# Supplementary Note: Sequential changes to a nanobody against a bacterial nucleotidyltransferase domain

## The site and the starting design

The surface addressed here poses a mixed chemical problem. A helix presents long, positively charged side chains beside small and greasy ones, while a neighbouring strand and loop offer mostly exposed backbone and a few nonpolar patches. A binder must satisfy the charge, cover the nonpolar surface and hydrogen-bond to the loop, all at once.

The target is a nucleotidyltransferase domain-containing protein from bacteria, possibly one domain of a longer chain. Proteins of this family typically transfer nucleotide groups onto other molecules. The binder is a nanobody, numbered sequentially along the chain shown.

Target sequence: MESENKNLLKLKELVTGFLKDEKVTILVFGSRARKENLPFSDVDIGIMPHNGFSDIKLALLREKIEDSSIPYKVDIVNLAEVSQGFRKEVLKDAVIWKD

Starting nanobody sequence: QVQLQESGGGSVQAGGSLRLSCVASGSISSLLMVDWYRQAPGKQRELVAGILNTGITYYGDFVKGRFTISRDNAKNTVYLQMDSLKPEDTAVYYCAADSADPADGDKDYWGHGTQVTVSS

Folding the sequences together gives this model.
Amino acid sequence: MESENKNLLKLKELVTGFLKDEKVTILVFGSRARKENLPFSDVDIGIMPHNGFSDIKLALLREKIEDSSIPYKVDIVNLAEVSQGFRKEVLKDAVIWKD
Amino acid sequence: QVQLQESGGGSVQAGGSLRLSCVASGSISSLLMVDWYRQAPGKQRELVAGILNTGITYYGDFVKGRFTISRDNAKNTVYLQMDSLKPEDTAVYYCAADSADPADGDKDYWGHGTQVTVSS
């Protein structure tokens, strides 16, 4: 219980730190943003790029998370590349991690 | 309910600038997001830029800092300032919006498009 909060904070720090020099908004969506998640639920992370965002950088971030001690399955999506309908669904409940 | 009207398209030489406008018939502050899309002949429609009701902006990767989206709530208008235009930017540009009102469901609104032509 306390370790889950610590792990989510660790994930937040890893992601925001990796992207600190990128002009992006980082948000969490899905069941964790709605506080409806099960203990082992995926973490859904959205990126809204203010000046474009490299697919290579995204792949490197995914690898960094995979190599970490983070116990979650993490899904990361570039929200400028999804449909407008999907983006609308994400934004209904999203929680901002970095602005 | 909401109607969108684009304007500001036209022909320009490479390196030039254009400013597109999207005027909404309802209050633009009631829209969750307003996006600009473009579509060249034979290509899929792609996101150019968008702006949320919160003011957060986002851009397609090809923009590379050349375009700026903004809005003026008093004029119910979203602007797309396009600088350093390239022939590859030649397309029909569409304004699209989604409502923040959950009662509107999955309805989205599209303008009729405005042609942008960039010559070498």

Every structure and every outcome below was computed, not measured at the bench.

On the target, the helix contributes Ala80, Gln84, Gly85, Arg87, Lys88, Leu91 and Lys92, the strand Met48 and Pro49, and the loop His50 to Ser54. In the starting model, the binder's Asp35 (CDR1) hydrogen-bonded to Gln84 and formed a salt bridge with Arg87. Asp98 (CDR3) formed another with Lys88. Tyr58 and Tyr59 (CDR2) covered the strand, and the side chain of Asp61 (framework) hydrogen-bonded to the backbone of Phe53.

Each step below altered the incumbent, meaning the best design so far by predicted binding. A variant replaced it only if predicted to bind better.

## Step 1: leucine 32 to tyrosine

Predicted binding of the target by this nanobody after leucine 32 to tyrosine deteriorated, and the starting design stayed the incumbent. Leu32, in CDR1, had rested against the target's Lys88. The model gave no trustworthy placement for the variant, so its new contacts cannot be described. Tyrosine is larger and more polar than leucine, and may have fitted poorly there.

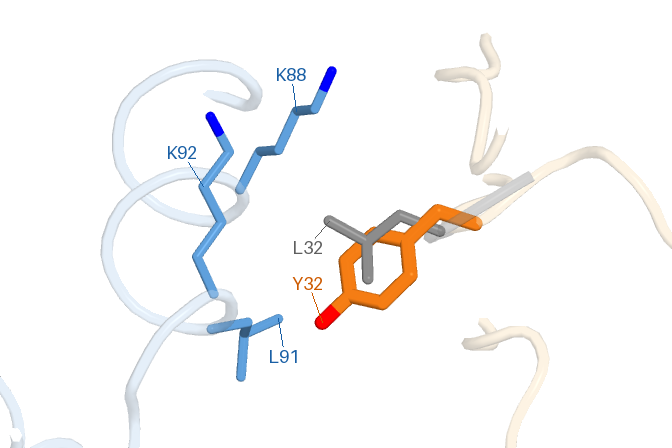
Leucine 32 to tyrosine, with the old side chain in gray, the new one in orange and target residues Lys88, Leu91 and Lys92 in blue. These views use one predicted model apiece and draw its polar contacts as dashes; the text goes by what most predictions agree on, which may be fewer bonds.

## Step 2: methionine 33 to valine, isoleucine 56 to phenylalanine, tyrosine 59 to arginine

The variant with methionine 33 to valine, isoleucine 56 to phenylalanine and tyrosine 59 to arginine was dropped; it was predicted to bind the target far worse. Met33 (CDR1) had lain on Arg87 and Lys88, and Ile56 (CDR2) on Thr25. Tyr59 (CDR2) had covered His50 while its backbone hydrogen-bonded to that of Pro49. No reliable pose emerged to show what replaced these contacts. Valine's shorter side chain may have covered less of the helix, but the changes were not separated.

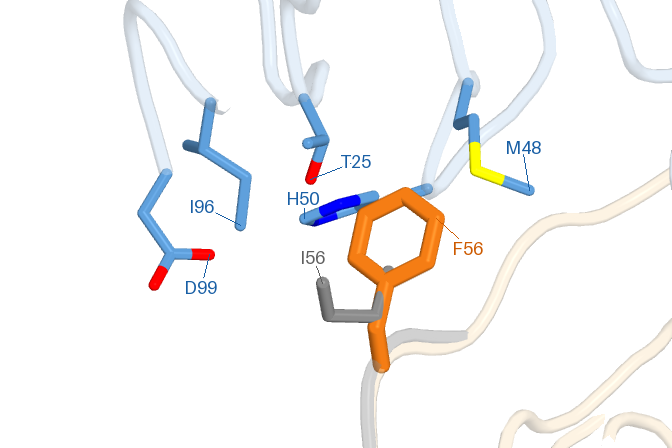
Isoleucine 56 to phenylalanine, laid onto the earlier design's pose, near target residues Thr25, Met48 and His50.

## Step 3: leucine 52 to methionine, tyrosine 58 to glutamine, glycine 105 to tyrosine

Predicted binding by the variant with leucine 52 to methionine, tyrosine 58 to glutamine and glycine 105 to tyrosine trailed far behind that of the incumbent, which was kept. Leu52 (CDR2) had packed against Met48 and Leu91, and Tyr58 against Met48, Pro49 and Arg87. Gly105 (CDR3) had made a backbone hydrogen bond to Lys88. The variant's own pose was too uncertain to read. Loss of the aromatic ring at position 58 is one plausible cause among the combined changes.

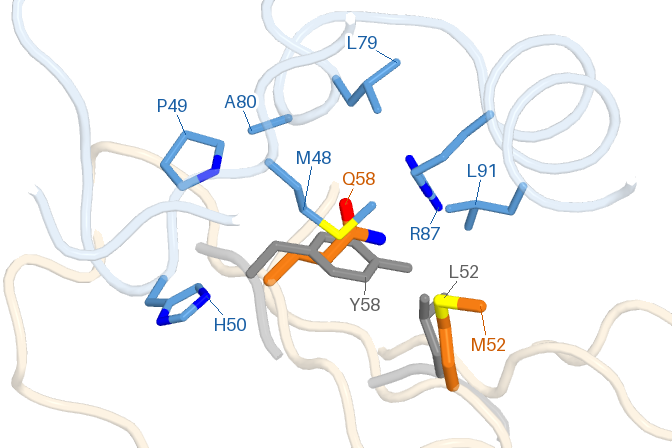
Tyrosine 58 to glutamine and leucine 52 to methionine, near target residues Met48, Pro49, Arg87 and Leu91.

## Step 4: leucine 32 to lysine, asparagine 53 to arginine, lysine 107 to alanine

With leucine 32 to lysine, asparagine 53 to arginine and lysine 107 to alanine in place, predicted binding fell sharply, and the incumbent was unchanged. Leu32 had packed on Lys88; Asn53 (CDR2) had no steady contact with the target, and Lys107 (CDR3) only brushed Lys88. The interface of the variant could not be modelled with confidence. Lysine at position 32 would set like charge near Lys88, a likely source of repulsion, although the companion changes may also have contributed.

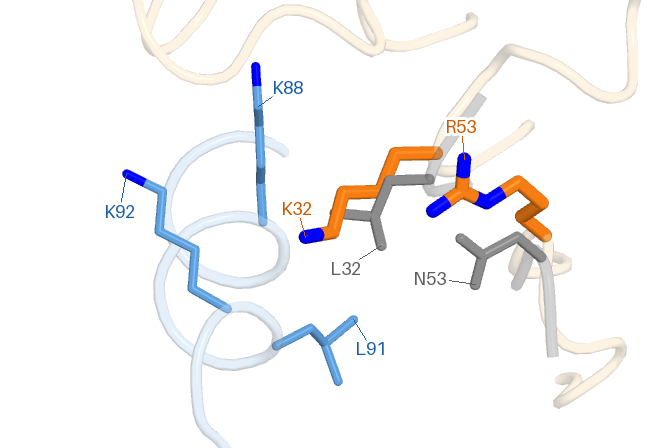
Leucine 32 to lysine and asparagine 53 to arginine, with target residues Lys88, Leu91 and Lys92.

## Step 5: aspartate 108 to histidine

A quick pass on aspartate 108 to histidine: it seemed to hurt predicted binding badly, and the incumbent was retained. Asp108, late in CDR3, had made only glancing contact with Gln84. The variant yielded no dependable pose. So slight a contact does not explain so large a loss, and the cause remains open.

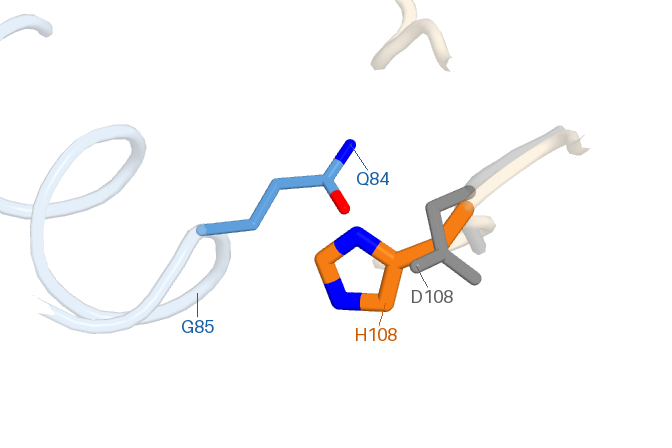
Aspartate 108 to histidine, beside target residues Gln84 and Gly85.

## Step 6: tyrosine 58 to methionine, lysine 107 to glutamine

The variant with tyrosine 58 to methionine and lysine 107 to glutamine looked, by prediction, like a far worse binder than the incumbent, and was not carried forward. Tyr58 had covered Met48, Pro49 and Arg87, whereas Lys107 had little more than grazed Lys88. The new arrangement was not resolved. Methionine is nonpolar but not aromatic, so the missing ring may have mattered; the change at position 107 leaves this unproven.

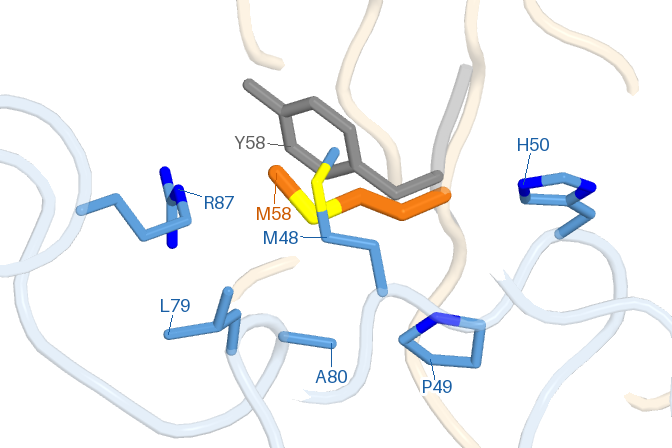
Tyrosine 58 to methionine, near target residues Met48, Pro49, Ala80 and Arg87.

## Step 7: leucine 32 to tyrosine, isoleucine 56 to threonine, aspartate 98 to valine

Predicted binding of the target after leucine 32 to tyrosine, isoleucine 56 to threonine and aspartate 98 to valine improved greatly, and this variant became the incumbent. Tyr32 packed on Lys88, as leucine had. Val98 kept the packing on Gln84 and Lys88 but gave up the aspartate's salt bridge with Lys88. Thr56 lost Thr25 and lightly touched His50.

Elsewhere, the backbone of Thr57 gained a hydrogen bond to His50 and Asp61 packed on Ser54, while Tyr37's hydrogen bond to Arg87, Leu52's packing on Met48 and Gly65's backbone hydrogen bond to Asn51 were lost. Valine may suit the nonpolar part of lysine's side chain. Tyrosine 32 alone had been predicted to hurt, so the gain depended on its companions, but their shares are unknown.

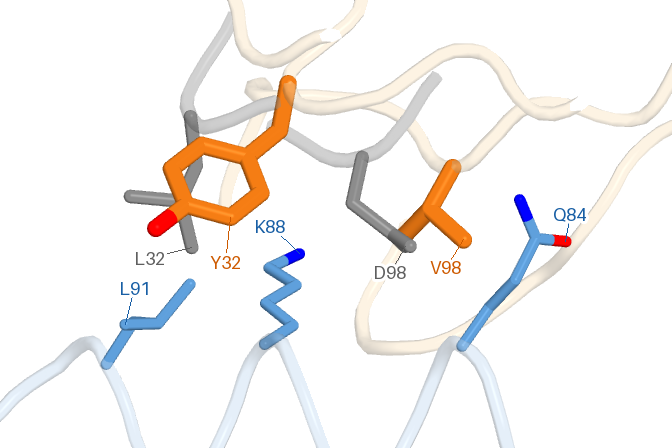
Aspartate 98 to valine and leucine 32 to tyrosine, with target residues Gln84, Lys88 and Leu91.

## Step 8: tyrosine 59 to methionine

The tyrosine 59 to methionine variant was dropped; it was predicted to bind the target worse. Met59 retained both the backbone hydrogen bond with Pro49 and the packing on His50, but neighbouring Tyr58 no longer packed on Pro49. The flexible, non-aromatic side chain may have supported this part of CDR2 less well.

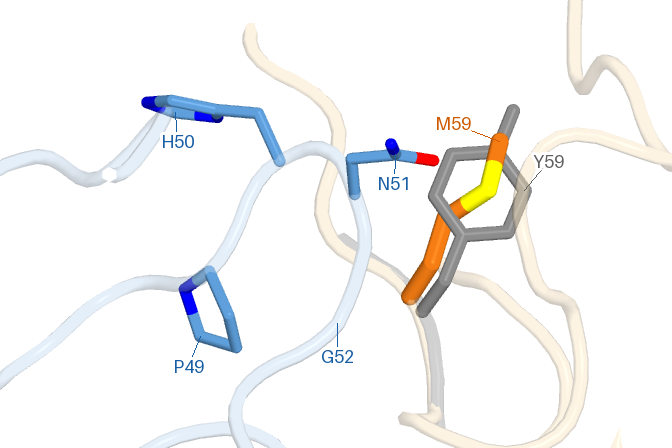
Tyrosine 59 to methionine, near target residues Pro49, His50, Asn51 and Gly52.

## Step 9: tyrosine 32 to leucine, valine 98 to phenylalanine

Predicted binding by the variant with tyrosine 32 to leucine and valine 98 to phenylalanine trailed far behind that of the incumbent, which stood. Tyr32 had packed on Lys88, and Val98 on Gln84 and Lys88. What followed their replacement could not be modelled reliably. Phenylalanine is much bulkier than valine and may have crowded the site, though the change at position 32 is an equally open explanation.

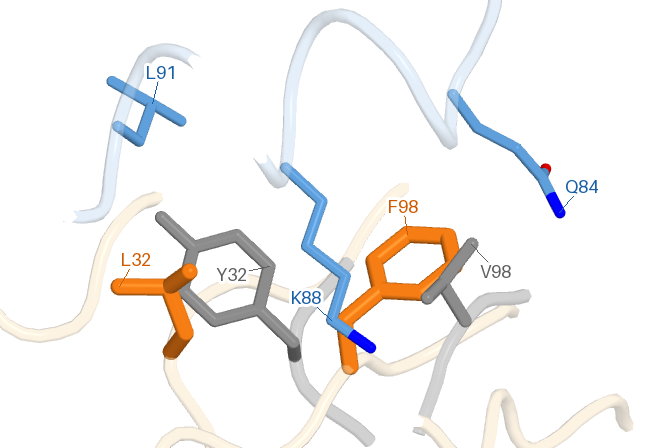
Valine 98 to phenylalanine and tyrosine 32 to leucine, with target residues Gln84, Lys88 and Leu91.

## Step 10: tyrosine 32 to isoleucine

With tyrosine 32 to isoleucine in place, predicted binding fell, and the incumbent was kept. Ile32 still packed on Lys88, so the listed contact alone does not account for the loss. An aromatic ring can interact favourably with a positive charge, which isoleucine cannot replace; that may be the difference.

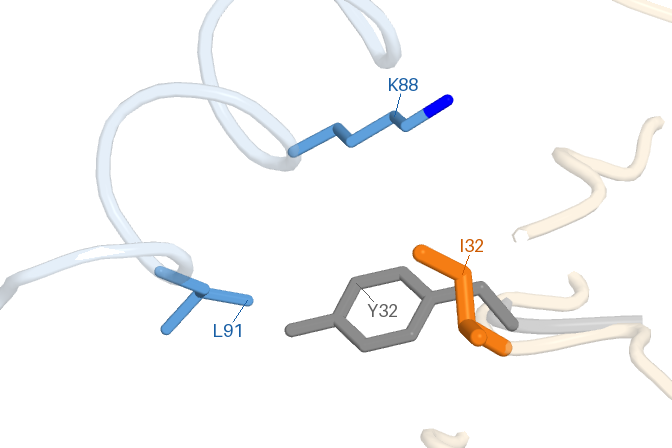
Tyrosine 32 to isoleucine, with target residues Lys88 and Leu91.

## Step 11: alanine 97 to glycine

A quick pass on alanine 97 to glycine: it seemed to help predicted binding, and the variant became the incumbent. This CDR3 residue barely met Gln84 before the change and did so no more firmly afterwards. The contacts therefore do not explain the gain.

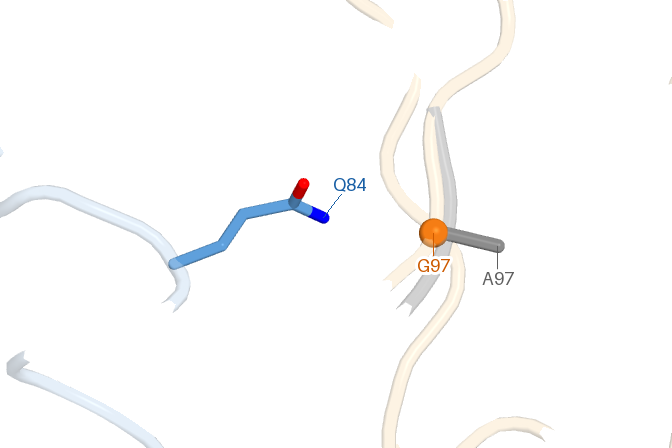
Alanine 97 to glycine, beside target residue Gln84.

## Step 12: tyrosine 32 to arginine, threonine 57 to glutamine, valine 98 to glutamine

The variant with tyrosine 32 to arginine, threonine 57 to glutamine and valine 98 to glutamine looked, by prediction, like a far worse binder than the incumbent, and was set aside. In the incumbent, Tyr32 packed on Lys88 and Leu91, Val98 on Gln84 and Lys88, and the backbone of Thr57 hydrogen-bonded to His50. The fate of these contacts is unclear, as no pose was convincing. Arginine near Lys88 probably brought charge repulsion, but its effect was not isolated.

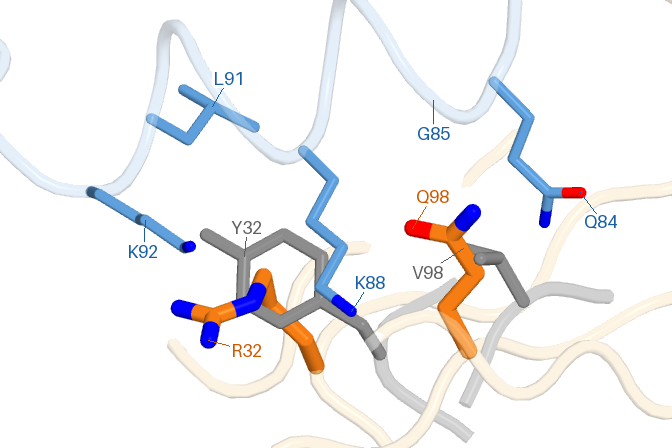
Valine 98 to glutamine and tyrosine 32 to arginine, near target residues Gln84, Lys88, Leu91 and Lys92.

## Step 13: tyrosine 32 to tryptophan, valine 98 to threonine

Predicted binding of the target after tyrosine 32 to tryptophan and valine 98 to threonine deteriorated greatly, leaving the incumbent in place. Tyr32 had packed on Lys88 and Leu91, and Val98 on Gln84 and Lys88. The variant's contacts could not be established. Tryptophan preserves aromaticity but is larger, so size may have counted against it; threonine's added polarity could equally have been to blame.

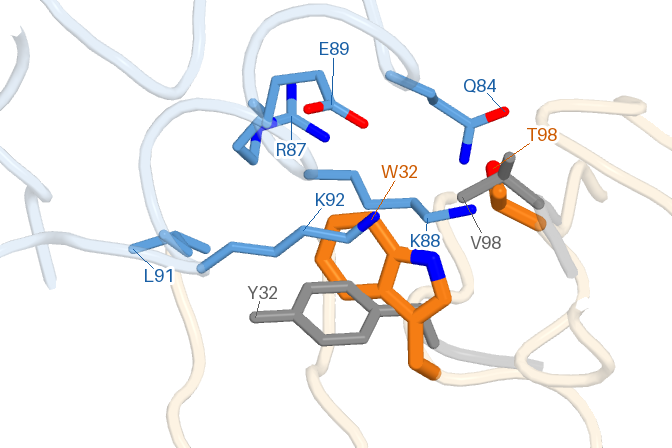
Tyrosine 32 to tryptophan and valine 98 to threonine, laid onto the earlier design's pose, near target residues Gln84, Lys88 and Leu91.

## Step 14: lysine 107 to alanine, aspartate 108 to histidine

The variant with lysine 107 to alanine and aspartate 108 to histidine was kept; it was predicted to bind the target better, and became the incumbent. Position 107 had no steady contact before or after. His108 touched Gln84 lightly, as aspartate had, and now also Gly85. These faint contacts explain little. Histidine 108 alone had been predicted to hurt the starting design badly, so its effect appears to depend on the surrounding sequence.

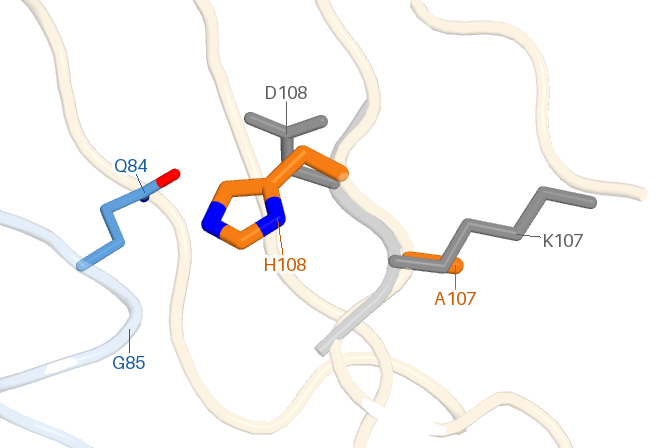
Aspartate 108 to histidine and lysine 107 to alanine, beside target residues Gln84 and Gly85.

## Step 15: leucine 52 to tyrosine, tyrosine 59 to phenylalanine, valine 98 to aspartate

Predicted binding by the variant with leucine 52 to tyrosine, tyrosine 59 to phenylalanine and valine 98 to aspartate trailed far behind that of the incumbent, which was retained. Leu52 had packed on Leu91, Tyr59 on His50, and Val98 on Gln84 and Lys88. No settled pose showed how the replacements sat. Tyrosine is bulkier and more polar than leucine and may have matched Leu91 poorly, but any of the changes could have contributed.

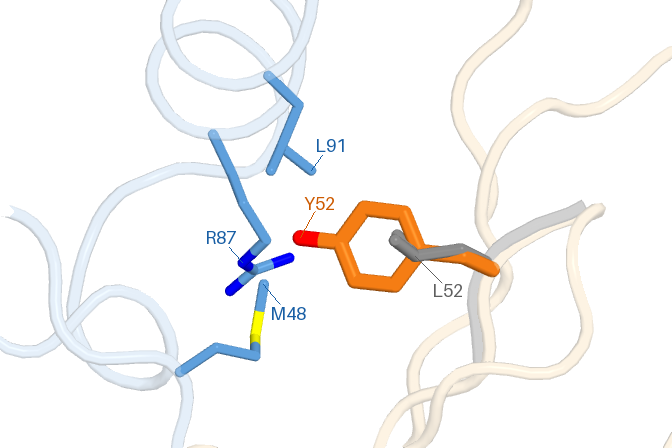
Leucine 52 to tyrosine, laid onto the earlier design's pose, near target residues Met48, Arg87 and Leu91.

## Step 16: tyrosine 32 to lysine, tyrosine 58 to phenylalanine, valine 98 to glutamate

With tyrosine 32 to lysine, tyrosine 58 to phenylalanine and valine 98 to glutamate in place, predicted binding fell sharply, and the incumbent stood. Tyr32 had packed on Lys88 and Leu91, and Val98 on Gln84 and Lys88. Tyr58 had covered Met48, Pro49, Ala80 and Arg87 and hydrogen-bonded to Arg87. The variant's interface remained unresolved. Phenylalanine lacks tyrosine's hydroxyl, so loss of that hydrogen bond is one possible reason among the joint changes.

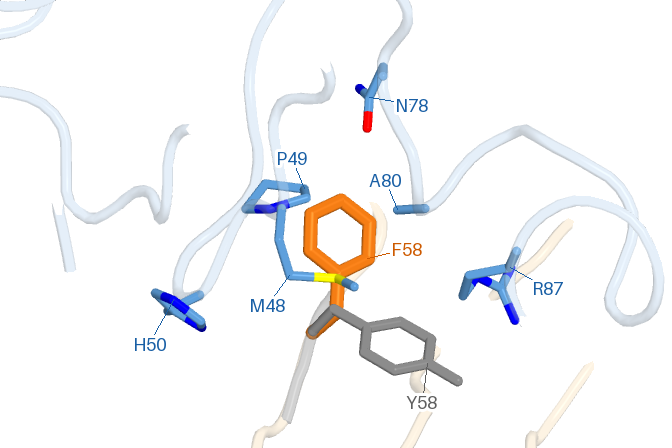
Tyrosine 58 to phenylalanine, laid onto the earlier design's pose, near target residues Met48, Pro49, Ala80 and Arg87.

## The best design

The best design overall was the one reached at step 14, predicted to bind far better than the starting nanobody. It carries tyrosine 32, threonine 56, glycine 97, valine 98, alanine 107 and histidine 108.

Final nanobody sequence: QVQLQESGGGSVQAGGSLRLSCVASGSISSLYMVDWYRQAPGKQRELVAGILNTGTTYYGDFVKGRFTISRDNAKNTVYLQMDSLKPEDTAVYYCAGVSADPADGDAHYWGHGTQVTVSS

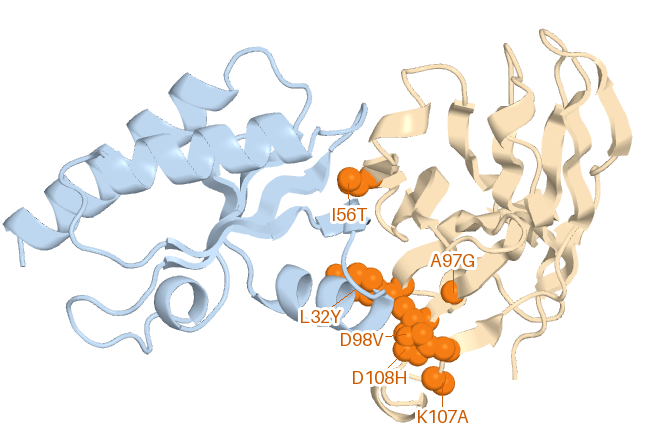
The whole final complex, with the target in pale blue, the nanobody in pale orange and the side chains that differ from the start as orange spheres.

## What this target wants from a binder

The predictions favor a binder that meets the helix with both charge and nonpolar surface. In the final model, Asp35 hydrogen-bonds to Gln84 and forms a salt bridge with Arg87, while Asp106 forms one with Lys88. Neither aspartate was varied, so their importance is inferred from contacts alone.

At position 32, tyrosine over Lys88 and Leu91 is favored in the improved background, where isoleucine alone was predicted to be worse. Leucine, tryptophan, lysine and arginine also accompanied losses, but always with other changes. Positive charge here is best avoided, given Lys88. At position 98, a small nonpolar residue such as valine is favored; phenylalanine, glutamine, threonine, aspartate and glutamate all appeared in poorer variants, never alone.

Against the strand and loop, the predictions favor tyrosine at 58 and 59. Methionine at 59 was predicted to be worse by itself, whereas the evidence at 58 comes only from combined changes. Leucine 52, against Leu91, is likewise supported only by combinations. The side chain of Asp61 reaches the backbone of Phe53, and the binder's own backbone at Thr57, Ala96, Ser99 and Gly105 supplies further hydrogen bonds, so the shape of the loops deserves protection too.

The end of CDR3 calls for more caution. Glycine 97 helped by prediction without a visible reason, and histidine 108 was favored only alongside alanine 107 in the later background. A change that fails in one sequence may therefore merit another trial once its neighbours have changed.